User: A glutamate, flanked by two others on a helix beside a beta sheet, marks this site on dihydroneopterin aldolase from Methanosarcinales. I have a nanobody to pair with it.

Target, possibly a single domain: MKHRIISSGEQAVFEAGIKLGALYHQFTGAPISPTSVDSMEKAIEESIALQPYVINITVKIDRDIINARLNKFGYCEIEGRMLDITLITRVGCSTATVRLSYDSKLEYPLMKILQIEEN

Starting nanobody: QVQLQESGGGLVQTGGSLRLSCKASGRTSGIFQMAWSRQAPGKQREFVASIKVDTGSSYYSGSVKGRFTVSRDNAKETVYLQMNDLKPEDSAVYYCAAITEDYDDDDKTVKLYWGRGTQVTVSS

Predicted starting complex, target first:
């Protein structure tokens, strides 16, 4: 059995996955409201975009679920099912796209590798 | 399915300004994010600026925040990057990107499209 060389595509996917997992656990449970959601999306995006290898991040937090879950004080907590996050990383000429989104069949906020591109 | 064409690059003196344009064509209705990246010779491609199509919300890399502004003209399917107070370290090929979402029968499809790039050179 030969040792195979770890590709830059594999490295890009690893970077994307660990960052997506970290942000999931960092932000779930945080308070959110209809008036703060725009600021929260932007804060998450800016924070992750500072990190090495990140080419782009798009955070969408489901406003319909927020509005349906408000307590008497006008806020709720971020839940995994609210999150739709696309994260793109690049190592060398390899670009990886991963996504966190709620899978209704599994009833689970699923993290997936969508594509790896060489260019 | 989506084609991107950048323009507006060129040679500029330190402290100068340039405005880059990126026109999207093809199946553009699924684009939810447009972005700019750049790559200098021998360096990794790095994030510059991003803008959401639906809200116009934008964010920037730390190295360009306050100097660069991303904007979009939805009617023209065009995103812009206004670059002010340019520095020699801003010299790079600037790439436009579009991130698209399609809903096929079973799964959401997310695709990333790059333009060909436009050269920006800032002389000292």
């Amino acid at each position: 059995m030969k040792h195979r060389i770890i590709s830059s595509g594999e490295q890009a996917v690893f970077e994307a996955g660990i960052k997506l997992g970290a942000l999931y656990h960092q932000f779930t449970g945080a308070p959110i409201s209809p008036t703060s959601v725009d600021s929260m999306e932007k804060a998450i995006e800016e924070s992750i975009a500072l990190q090495p290898y990140v080419i782009n991040i798009t955070v969408k937090i489901d406003r319909d679920i927020i509005n349906a879950r408000l307590n008497k004080f006008g806020y709720c907590e971020i839940e995994g099912r609210m999150l739709d996050i696309t994260l793109i990383t690049r190592v060398g000429c390899s670009t990886a796209t991963v996504r966190l989104s709620y899978d209704s069949k599994l009833e689970y906020p699923l993290m997936k590798i969508l594509q790896i591109e060489e260019n | 399915q989506v084609q991107l064409q950048e323009s507006g690059g060129g040679l500029v003196q330190t402290g100068g300004s340039l405005r880059l344009s990126c026109k999207a064509s093809g199946r553009t209705s699924g684009i939810f994010q447009m972005a700019w990246s750049r790559q200098a010779p021998g360096k990794q491609r790095e994030f510059v600026a991003s803008i959401k199509v639906d809200t116009g919300s934008s964010y920037y890399s730390g190295s360009v925040k306050g100097r660069f502004t991303v904007s979009r003209d939805n009617a023209k399917e065009t995103v812009y990057l206004q670059m002010n107070d340019l520095k020699p370290e801003d010299s790079a090929v600037y790439y436009c990107a579009a991130i698209t979402e399609d809903y096929d029968d079973d799964d959401k499809t997310v695709k990333l499209y790059w333009g060909r790039g436009t050269q920006v050179t800032v002389s000292s």

How should I read the results?

Expert: Both the complexes and their binding outcomes are computed, not measured. Each candidate makes one nanobody substitution in the baseline, the best design so far. Numbering is sequential along each chain, with no antibody scheme.

User: What does Y59F do in CDR2?

Expert: The modelled interaction gets stronger, and F59 enters the baseline. The ring still lies against target E45, E46, A49 and I57, but the hydrogen bonds to target N56 and the I57 backbone go. Binder Q33 picks up that backbone bond, which may make the tyrosine hydroxyl dispensable.

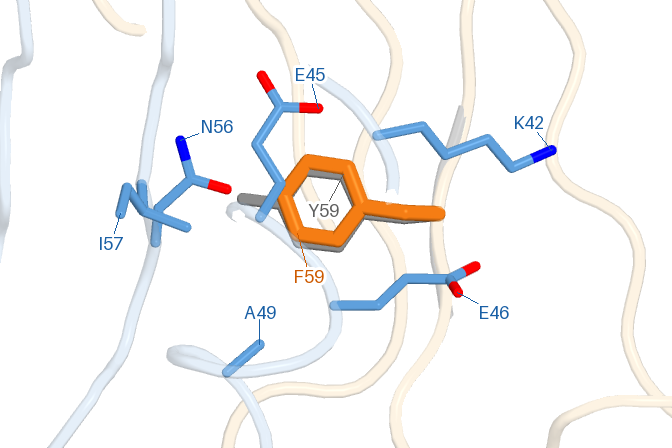
Y59F near target E45, E46, A49, N56 and I57, with the old side chain gray, the new one orange and target residues blue. Dashes in these pictures mark polar contacts in a single prediction; the text follows the consensus of the predictions, so the two can differ.

User: And I99F, in CDR3?

Expert: Computed binding goes down sharply. The isoleucine rests against target N56 and I88, whereas the phenylalanine candidate has no reliable placement. The ring may be too bulky there.

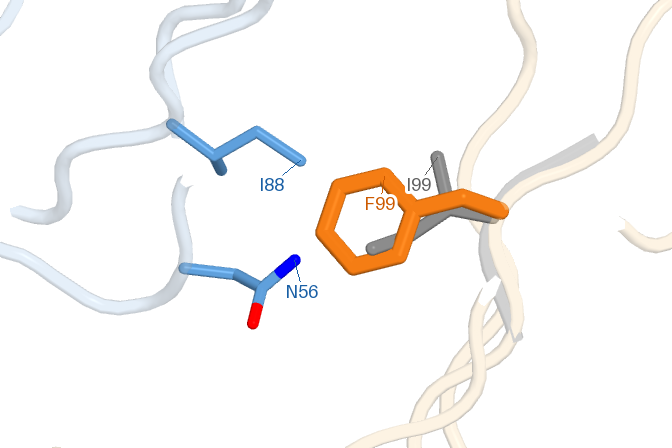
I99F laid onto the earlier pose, with target N56 and I88.

User: What about K52N in CDR2?

Expert: It is predicted to bind far more weakly. The lysine forms salt bridges with target E41 and E45 and a hydrogen bond to the target's V59 backbone. The new complex is too uncertain to read, but short, neutral asparagine probably cannot replace that reach and charge.

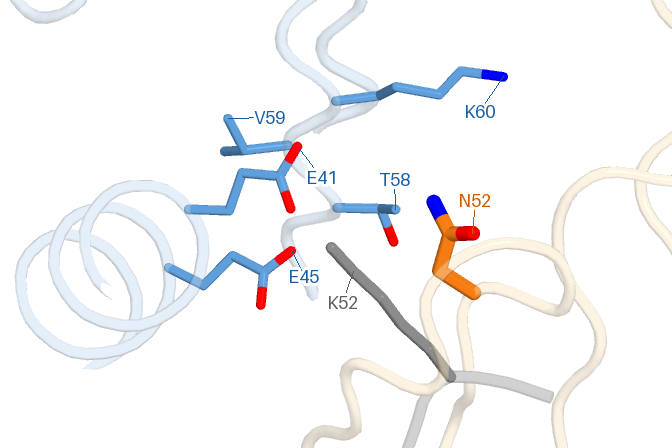
K52N with target E41, E45, T58, V59 and K60.

User: How does I99G fare?

Expert: The modelled interaction gets much weaker, with no trustworthy pose. Glycine has no side chain to lay against target N56 and I88, and it may loosen the loop. Together with phenylalanine, this suggests a need for intermediate size.

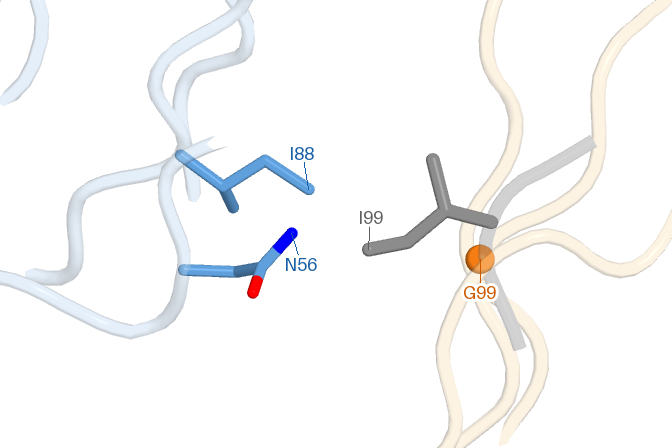
I99G with target N56 and I88.

User: What happens with D106S in CDR3?

Expert: Computed binding falls steeply. The aspartate pairs with target K105, while serine finds no lasting partner. Binder I99 also leaves target N56, and binder V110 leaves target T97, so the salt bridge may help position the whole loop.

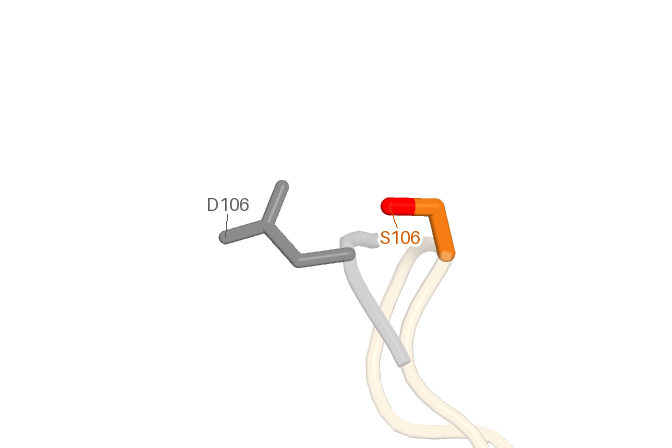
D106S, with the old binder laid onto the new pose and no target residue close enough to draw.

User: What about F59S, back in CDR2?

Expert: This candidate is predicted to bind more tightly and becomes the baseline. Serine gives up the ring's contacts with target A49 and I57, keeps touching E46 and hydrogen-bonds to E45. The backbone of binder Y60 also gains a bond to target E46. A small polar residue may suit this acidic helix better than either ring.

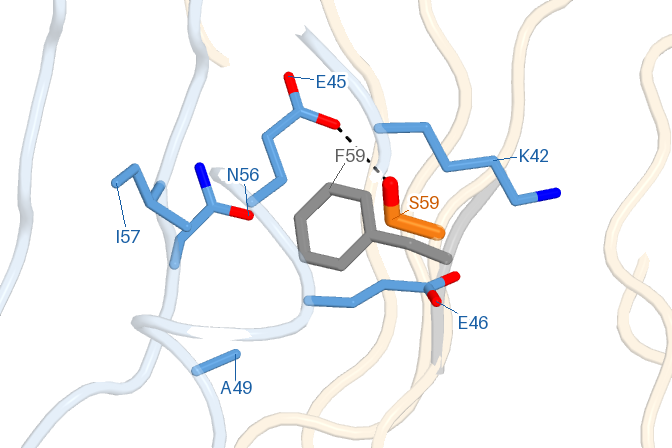
F59S with target K42, E45, E46, A49, N56 and I57.

User: And S50V, also in CDR2?

Expert: Computed binding goes down a long way. Both side chains only graze target N56, so direct contact explains little. Binder E101 and V110 lose their contacts with target R99, hinting that the branched valine disturbs CDR3 indirectly.

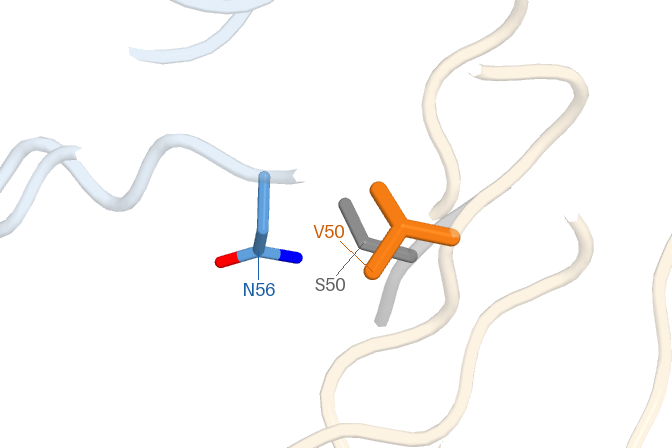
S50V with target N56.

User: What does T109D do in CDR3?

Expert: Predicted binding stays about the same, so the baseline keeps threonine. It only brushes target R99, and aspartate makes no persistent contact. A negative charge near an arginine does not guarantee a salt bridge.

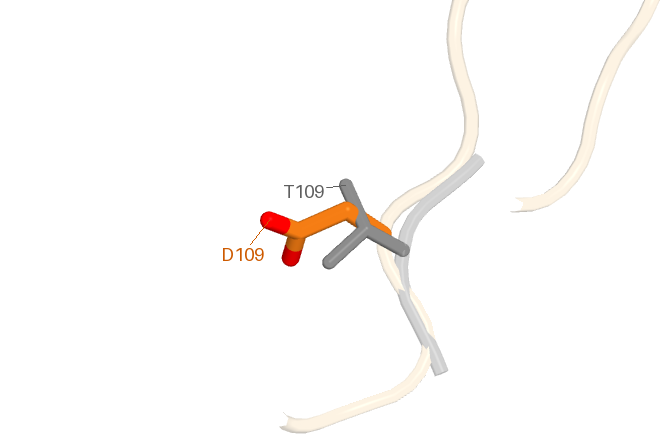
T109D, with no target residue close enough to draw.

User: How about Q33N in CDR1?

Expert: The modelled interaction is essentially unchanged, and glutamine stays. The shorter amide loses glutamine's packing against target T58 but still hydrogen-bonds to target N56 and T58, which appears sufficient.

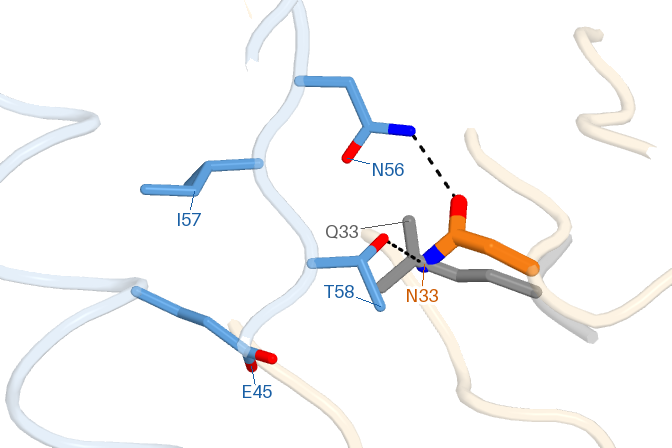
Q33N with target E45, N56, I57 and T58.

User: And S58L in CDR2?

Expert: The candidate is predicted to bind more weakly. Serine's backbone hydrogen-bonds to target K42, while leucine loses that bond and only skims target K42 and E46. A greasy side chain may be poorly suited to these charged neighbours.

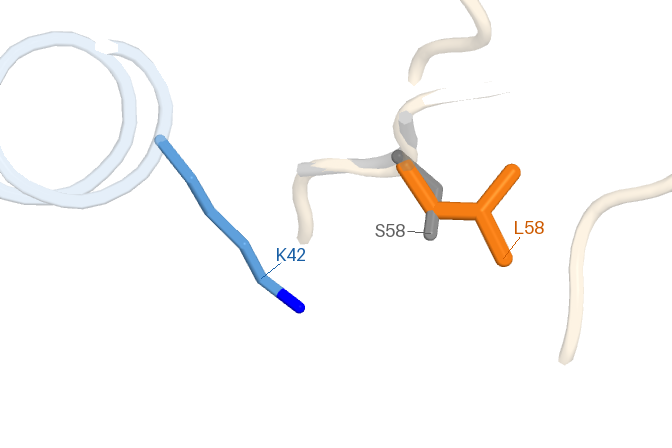
S58L with target K42.

User: What about L112V in CDR3?

Expert: Computed binding goes up, and V112 joins the baseline. Like leucine, valine sits against target I88. Binder Q33 regains its bond to the target's I57 backbone and binder R45 meets target I55, although binder V110 leaves target L114. The smaller side chain may let the surfaces settle together better.

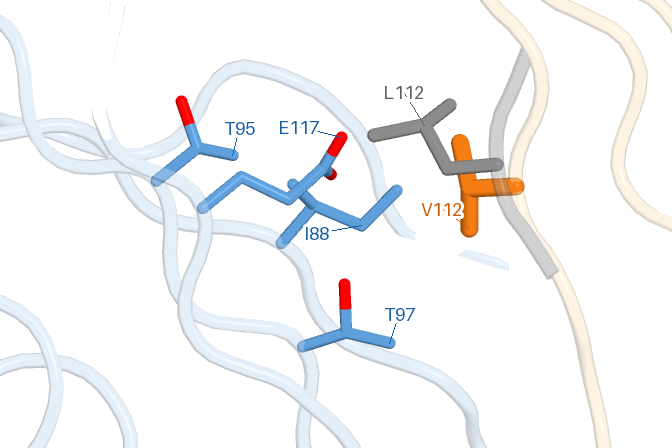
L112V with target I88, T95, T97 and E117.

User: How does S58N compare?

Expert: Computed binding holds steady, so serine remains. Asparagine keeps the backbone bond to target K42 and adds another through its side chain, perhaps too exposed to water to matter.

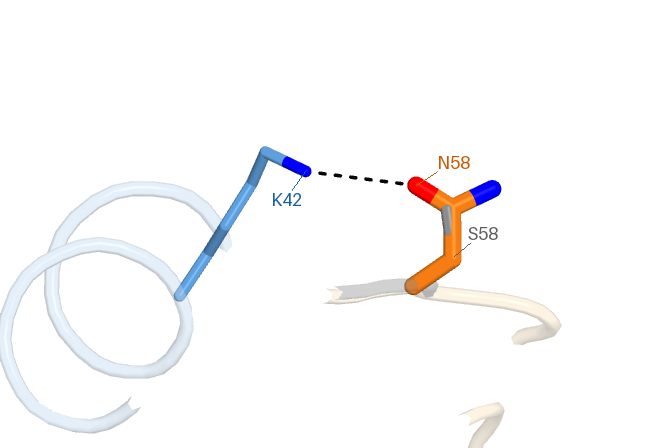
S58N with target K42.

User: And F32E in CDR1?

Expert: The modelled interaction is about as strong as before, and the baseline keeps phenylalanine. Ring contact with target T58 and K60 gives way to a salt bridge with K60, while binder E101 loses its bridge to target R99. The gains and losses may cancel.

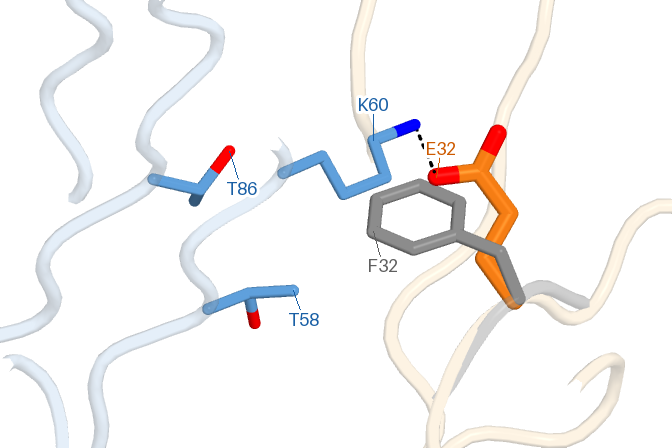
F32E with target T58, K60 and T86.

User: What does Q33R do?

Expert: The modelled interaction gets weaker. Arginine reaches target E45 for a salt bridge and still touches T58, but loses the hydrogen bonds to target N56, T58 and the I57 backbone. Since asparagine is tolerated, an amide bonding to this strand seems worth more than the added charge.

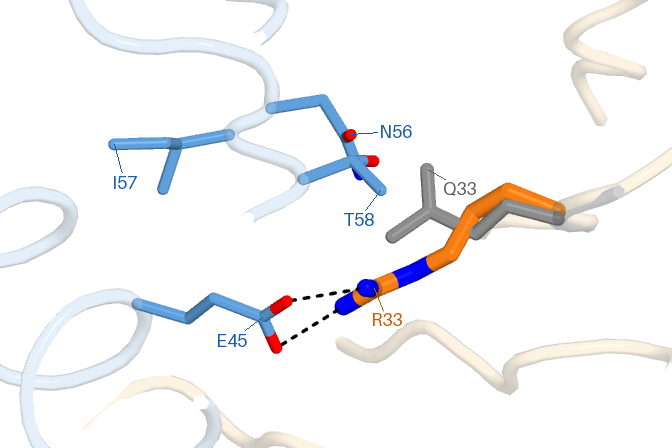
Q33R with target E45, N56, I57 and T58.

User: And S58K?

Expert: Computed binding hardly moves, so the substitution is not kept. Like leucine, lysine loses the backbone bond and makes only glancing contact with target K42 and E46. Losing that bond therefore cannot alone explain leucine's result, and polarity is a likelier distinction.

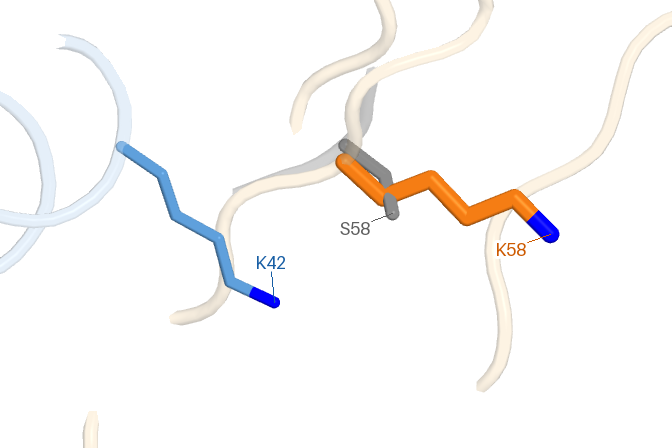
S58K with target K42.

User: Which design comes out best, and what does this target want?

Expert: The best carries Y59S, reached through phenylalanine, and L112V. It is predicted to bind far more tightly than the start, with a confidently modelled interface.

Final nanobody: QVQLQESGGGLVQTGGSLRLSCKASGRTSGIFQMAWSRQAPGKQREFVASIKVDTGSSSYSGSVKGRFTVSRDNAKETVYLQMNDLKPEDSAVYYCAAITEDYDDDDKTVKVYWGRGTQVTVSS

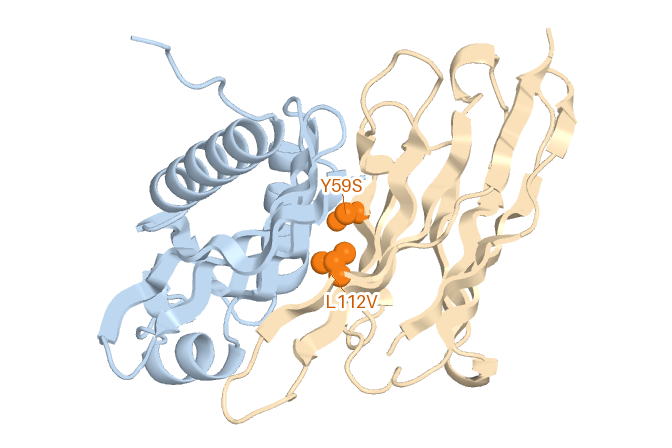
The final complex, with the target pale blue, the binder pale orange and side chains differing from the start as orange spheres.

Along the target's acidic helix, the predictions favor a long positive side chain at binder K52, facing target E41 and E45, a small polar one at binder 59, and a polar one at binder 58. Binder K65 also pairs with target E46, though no candidate tests it.

On the sheet, they favor an amide at binder 33 for target N56 and T58, and a compact hydrophobic residue at binder 112 against target I88. Framework residues F47 and W114, also untested, cover target I55. Binder 32 accepts either phenylalanine or glutamate beside target K60.

The predictions also favor keeping binder S50, I99 and D106, even though none is a prominent contact in the final model. The binder choices to avoid are valine at 50, asparagine at 52, phenylalanine or glycine at 99, serine at 106, leucine at 58 and arginine at 33.